Q: The target is the carboxypeptidase regulatory-like domain-containing protein from a Planctomycetaceae bacterium.

Target sequence: MRTLHLLAILSLLVFTGCHDPHVSGHVKFSDGTPLTGGVVILQNETSQGIGEIYPDGSFTMYQYKPGDGLKRGQYKGYISGAVIADDAGNTTSLIPAKYADMSASGITYDSDKDKGKLDIVIDAKPPN

Starting minibinder: MRYLIKVYQNKNFLLVAYAFEDDGLIVLNYVVIKDGERYTLEFEDYAEDEEEAEEIFEERKEEVKEALQ

All structures and effects on binding here are computed predictions, with nothing measured in a lab. What does V31F, in the binder's third strand, do?

A: It ranks far lower, so the starting sequence remains the working design. Val31 only grazes the target's Glu52 and Tyr62, and with phenylalanine the binder cannot be placed reliably. The ring may be too large for the space.

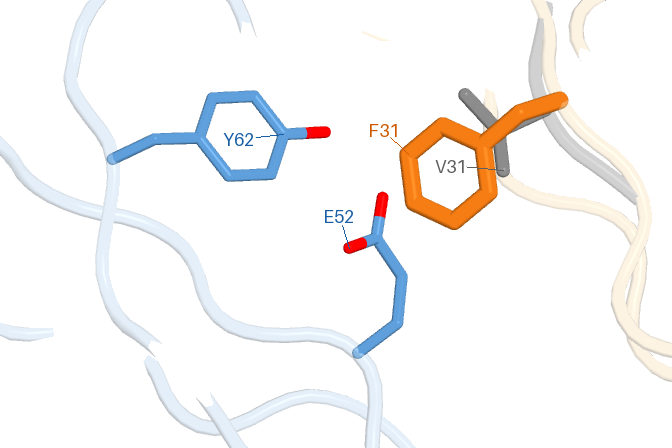
V31F laid onto the earlier pose near Glu52 and Tyr62, with the old side chain gray, the new one orange and target residues blue. Each close-up shows one of several predicted models, with close polar atoms joined by dashes; the text counts only contacts that most of the models share.

Q: What about L14H, in the second strand?

A: The ranking hardly moves, and leucine stays. Leu14 rests against the target's Gly38, whereas histidine hydrogen-bonds to the backbone of Thr36. The pose shifts: binder Tyr3 gains a hydrogen bond to the target's Gln63 backbone, while binder Gln9 leaves target Ile84. The gains and losses may cancel.

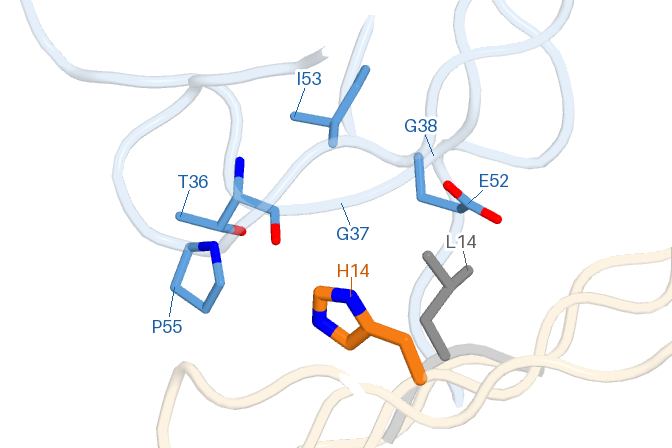
L14H with target residues including Thr36, Gly38 and Ile53.

Q: How does Y3R, in the first strand, fare?

A: It ranks about level and is not kept. Tyr3 lies against the target's Gln48 and Tyr64. Arginine still meets Tyr64, hydrogen-bonds to it, and bonds to Gln48 through its own backbone. Its long chain and polar tip seem an even trade for the ring.

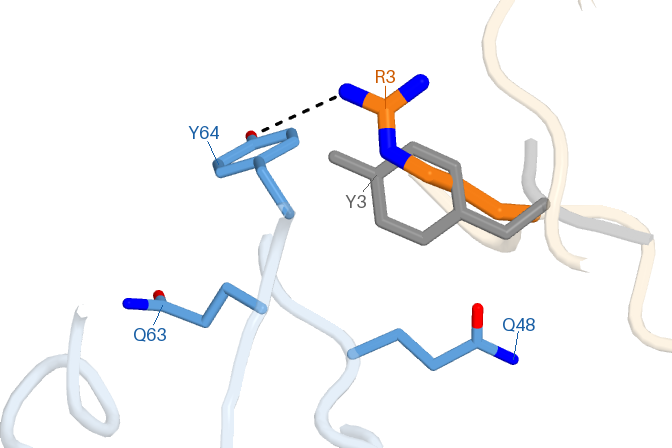
Y3R beside the target's Gln48, Gln63 and Tyr64.

Q: And L14Q, back in the second strand?

A: This variant ranks far higher and becomes the working design. Where leucine simply touched the target's Gly38, glutamine hydrogen-bonds to the backbones of Gly38 and Ile53. Its flexible amide can both donate and accept, and probably reaches backbone groups that histidine misses. Binder Tyr18 also gains a hydrogen bond to target Glu52, although binder Val7 leaves target Val39, and binder Gln9 loses its hold on target Gly37 and Gly38.

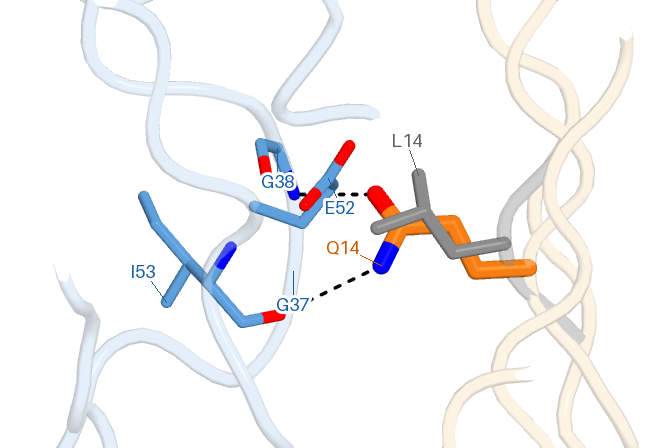
L14Q among the target's Gly37, Gly38, Glu52 and Ile53.

Q: What happens with V7K/N10F, in the first strand and the following loop?

A: The pair ranks far lower and is dropped. Val7 sits against the target's Gly81, and Asn10 brushes Ile84 and Ala85, but the variant has no dependable pose. A long, charged lysine could be hard to fit so near the target's backbone, though this variant cannot separate the two mutations.

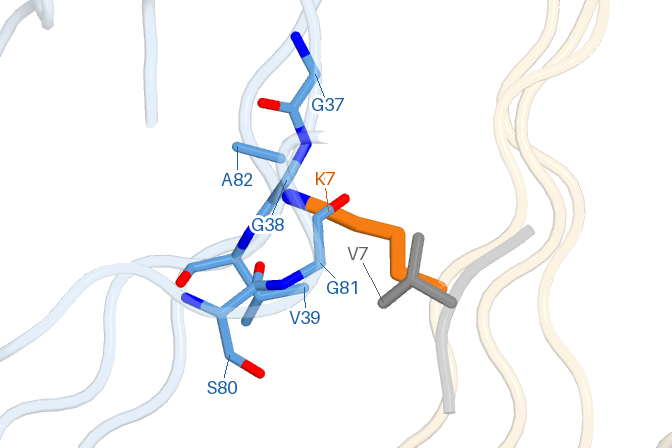
V7K laid onto the earlier pose, near target Val39, Ser80 and Gly81.

Q: What does R38W do in the fourth strand?

A: It ranks much lower, so arginine stays. Arg38 forms a salt bridge with the target's Glu52, hydrogen-bonds to Tyr62 and lies against Tyr54 and Pro66. With tryptophan, the binder's placement becomes uncertain. A bulky, neutral ring cannot replace the charge pairing, which plausibly accounts for the fall.

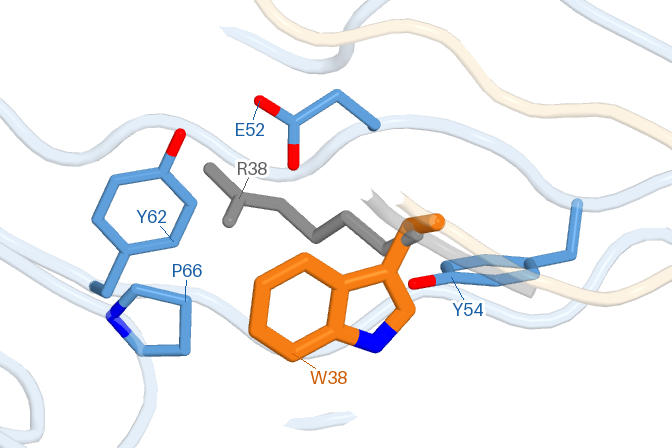
R38W laid onto the earlier pose, with target Glu52, Tyr54, Tyr62 and Pro66.

Q: And Y8K, in the first strand?

A: That ranks far below the working design and is discarded. Tyr8 leans on the target's Ala85, while lysine finds no lasting partner. The broad ring probably covers this small nonpolar residue in a way a mobile, charged chain does not.

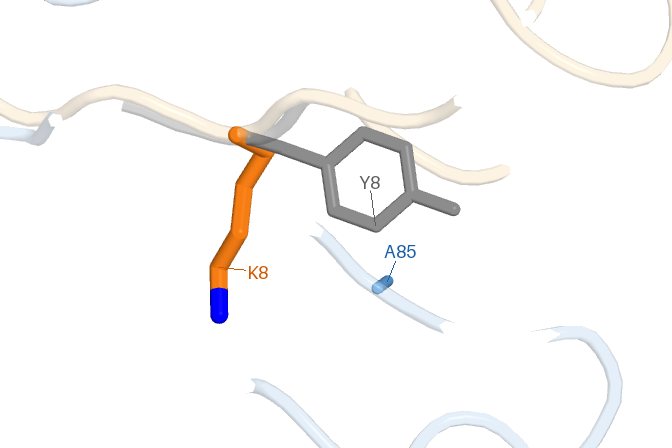
Y8K beside the target's Ala85.

Q: How does the loop mutation N10F do alone?

A: It ranks lower and is left out. Asn10 is in marginal contact with the target's Ile84 and Ala85, and phenylalanine makes no consistent contact. Binder Tyr8 also loses Ala85, and binder Lys11 loses a salt bridge to target Asp87, suggesting a disturbed loop. The fall is smaller than with V7K/N10F, so V7K probably did harm of its own.

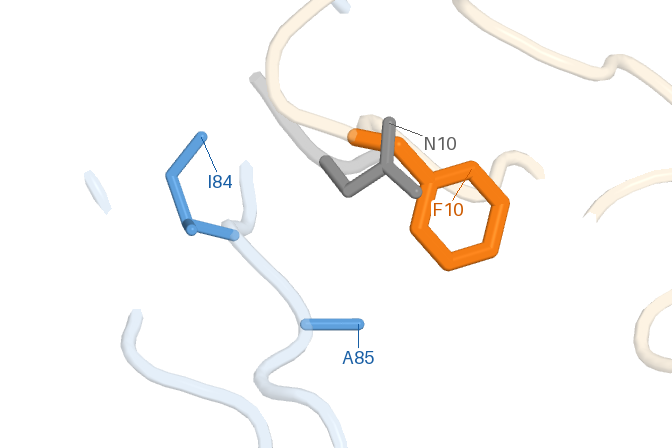
N10F near the target's Ile84 and Ala85.

Q: What about Q9L, in the first strand?

A: Q9L ranks higher and joins L14Q in the working design. Gln9 hydrogen-bonded to the backbone of the target's Val83. Leucine gives that up and nestles against Gly37, Val83 and Ile84, keeping the backbone-to-backbone hydrogen bond with Ala85. This largely nonpolar patch appears to reward a fitted hydrophobic side chain more than that one polar bond.

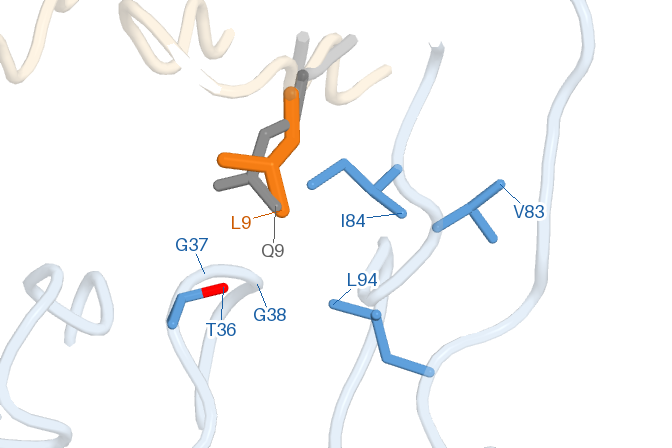
Q9L with target residues including Gly37, Val83 and Ile84.

Q: And L9W at the same position?

A: The variant ranks far lower, and leucine is retained. Tryptophan keeps the target's Gly37, Ile84 and the Ala85 backbone bond, loses Val83, and reaches Thr36, Ala82 and Leu94. Binder Ile5 and Gln14 even gain packing against target Ile50 and Gly38, respectively. The contacts do not explain so large a drop, though the big ring may fit with strain.

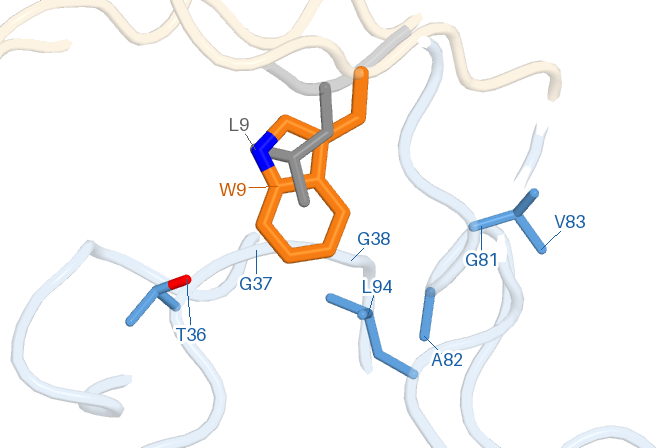
L9W with target residues including Thr36, Ala82, Val83 and Leu94.

Q: Next door, what comes of Y8I?

A: It ranks far lower too and is set aside. Tyrosine's contact with the target's Ala85 gives way to isoleucine's with Gly37, Ala82 and Val83, and binder Leu9 loses target Ile84. Isoleucine seems to intrude on the patch Leu9 uses. Like lysine, it abandons Ala85, which may be their shared cost.

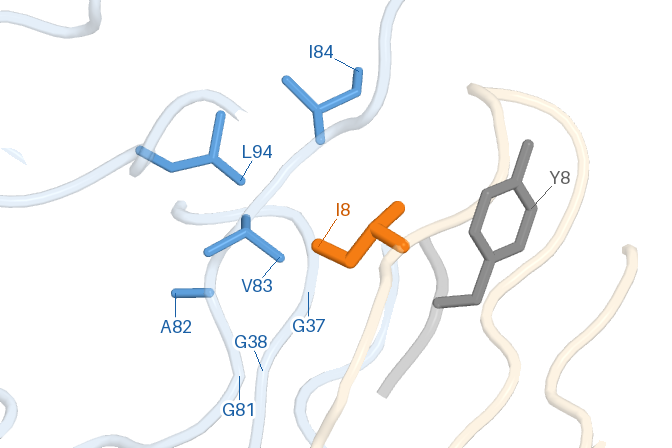
Y8I with target residues including Gly37, Ala82, Val83 and Ile84.

Q: How does G36I, in a binder loop, compare?

A: Its rank is essentially unchanged, and glycine stays. Either residue only skims the target's Tyr54, so the added hydrophobic side chain apparently finds little to bury itself against.

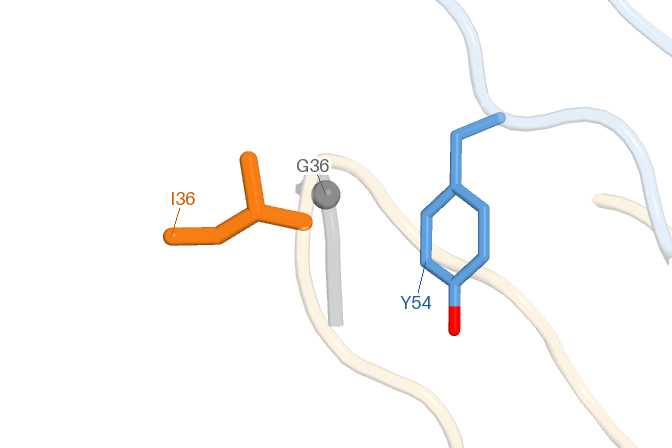
G36I near the target's Tyr54.

Q: What about R2I, in the binder's N-terminal loop?

A: It ranks about the same and is not adopted. Arg2 hovers at the edge of the target's Gln48, Ile50, Tyr62 and Tyr64. Isoleucine bonds to Gln48 through its own backbone, which makes no direct use of the new side chain. Binder Tyr18 also settles against target Glu52, without evident benefit.

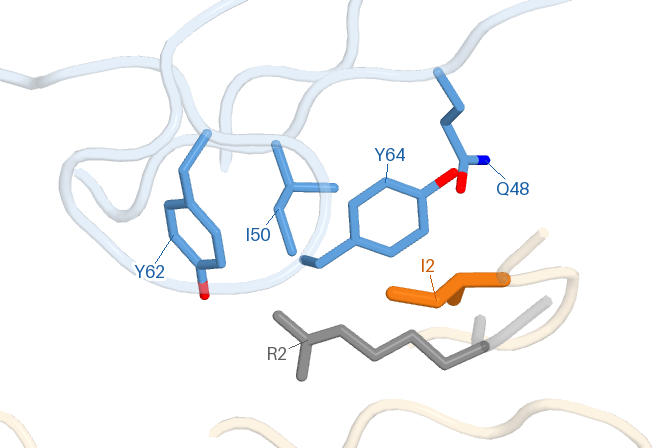
R2I with the target's Gln48, Ile50, Tyr62 and Tyr64.

Q: And D22E, in the second strand?

A: The ranking holds steady, and the working design is unchanged. Neither acid keeps any contact with the target, so lengthening the side chain while preserving its charge would be expected to matter little.

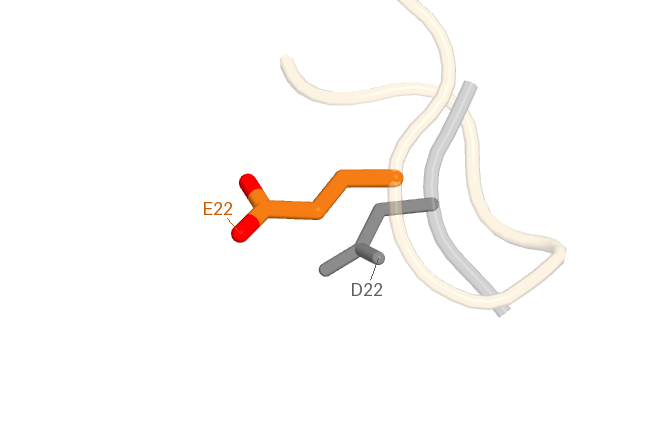
D22E, with no target residue close enough to be drawn.

Q: Returning to the fourth strand, what does R38N do?

A: It ranks far lower and is rejected. Asparagine touches and hydrogen-bonds to the target's Tyr54, but arginine's Glu52 salt bridge, Tyr62 hydrogen bond and Pro66 contact are gone. New packing of binder Tyr18 against Glu52 does not compensate. Together with R38W, this suggests that the site needs arginine's combination of reach and positive charge.

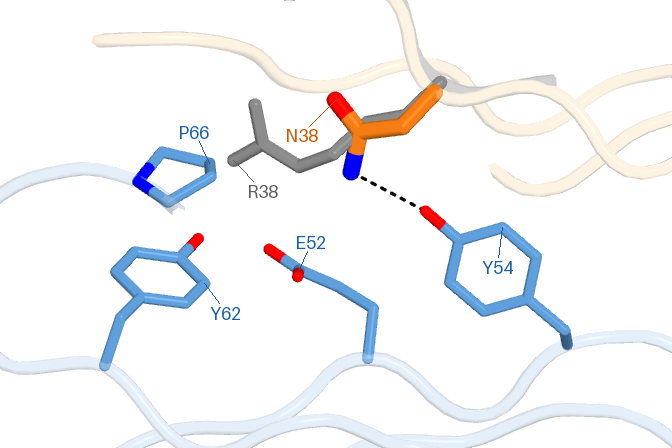
R38N with the target's Glu52, Tyr54, Tyr62 and Pro66.

Q: How does Y18H, in the second strand, turn out?

A: Histidine ranks lower, so tyrosine stays. Tyr18 lies on the target's Ile50 and hydrogen-bonds to Glu52. Histidine keeps Ile50 and adds Tyr62 but lacks that bond, perhaps because it is shorter. Binder Ile5 and Val16 pick up target Ile50 and Glu52, respectively, while binder Leu9 loses target Val83, so some of the cost may lie elsewhere.

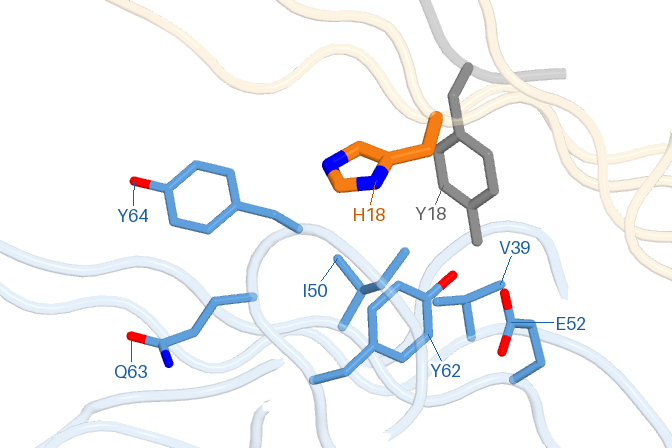
Y18H with target residues including Ile50, Glu52 and Tyr62.

Q: What happens with L9R/D22E?

A: This pair ranks far lower and is not carried forward. Arg9 keeps the target's Gly37, Ile84 and the Ala85 backbone bond, but trades Val83 for packing and hydrogen bonds at Thr36. Binder Gln14 loses target Gly37 and its Ile53 bond, and binder Tyr18 loses its Glu52 bond, despite new packing by the binder's Ile5, Val16 and Tyr18. Glu22 still has no stable contact and was neutral alone, so arginine is the likely cause.

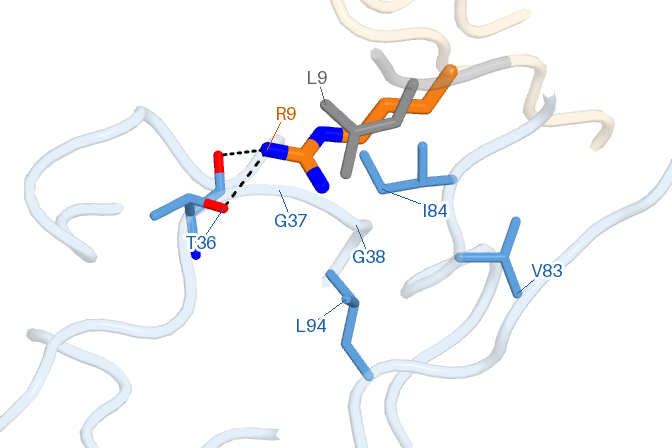
L9R from L9R/D22E, near target Thr36, Gly37, Val83 and Ile84.

Q: And R2I/L9R?

A: Again the variant ranks far lower, and neither mutation is kept. Ile2 now rests on the target's Ile50 and Tyr64, which Arg2 only grazed. Arg9 again bonds to Thr36, this time leaving both Val83 and Ile84. Since R2I alone made little difference, the evidence points to position 9, where a charged side chain seems a poor substitute for leucine's nonpolar fit.

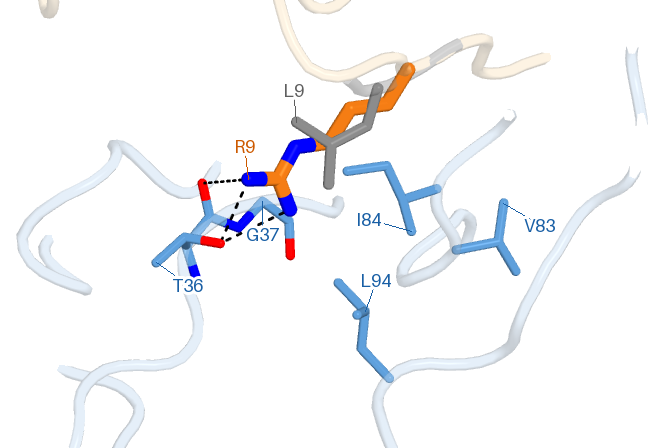
L9R from R2I/L9R, near target Thr36, Gly37, Val83 and Ile84.

Q: What about R2M/V16S, in the N-terminal loop and second strand?

A: It ranks higher, and both mutations enter the working design. Methionine turns arginine's glancing contacts into packing against the target's Ile50, Tyr62 and Tyr64, a plausible home for a flexible nonpolar chain. Val16 sat against target Val39, whereas serine only brushes Val39 and Glu52. Binder Leu4 gains target Ile41, and binder Val7 regains Val39. Binder Gln14 shifts its packing from target Gly37 to Gly38 and loses the Ile53 bond. Neither mutation appears alone, so the credit cannot be divided.

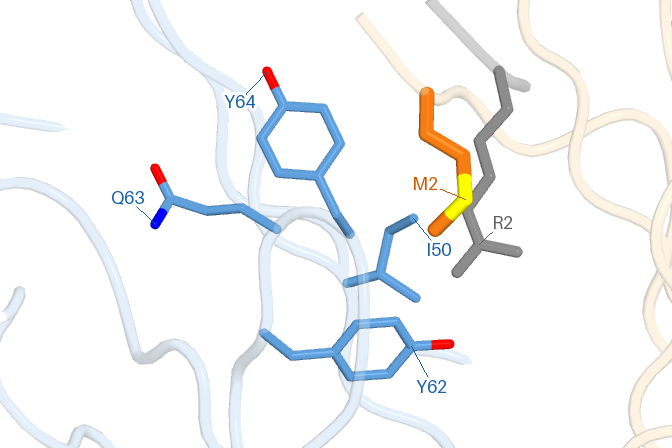
R2M with the target's Ile50, Tyr62, Gln63 and Tyr64.

Q: Which design is best overall?

A: The one carrying R2M/Q9L/L14Q/V16S. It ranks far higher than the start, and its interface is predicted with confidence.

Final sequence: MMYLIKVYLNKNFQLSAYAFEDDGLIVLNYVVIKDGERYTLEFEDYAEDEEEAEEIFEERKEEVKEALQ

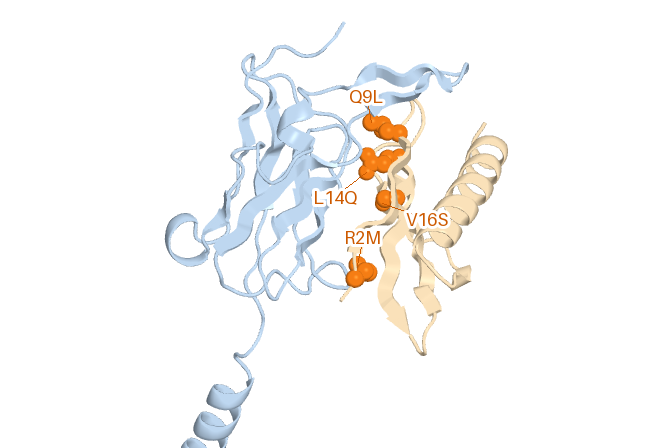
The final complex, with the target pale blue, the binder pale orange and side chains that differ from the start as orange spheres.

Q: What does this target want from a binder?

A: The predictions favor a first strand that makes nonpolar contacts: binder Val7 on the target's Val39 and Gly81, Tyr8 on its Ala85, and a medium-sized hydrophobic residue, Leu9, on its Gly37, Val83 and Ile84, secured by a backbone bond to Ala85. They also favor well-placed polar groups: the binder's Gln14 amide at the target's Gly38 backbone, and the binder's Tyr18 and positively charged Arg38 both engaging target Glu52. Methionine at binder position 2, against the target's Ile50, Tyr62 and Tyr64, is supported only together with Ser16.

In the binder, the predictions disfavor phenylalanine at 10 or 31, tryptophan or arginine at 9, probably lysine at 7, and every replacement tried for Tyr8, Tyr18 and Arg38. Positions 3, 22 and 36 tolerate the mutations tried without benefit. Extra contacts alone do not raise predicted binding, which appears to depend more on matching each side chain's size and polarity to its patch of the target.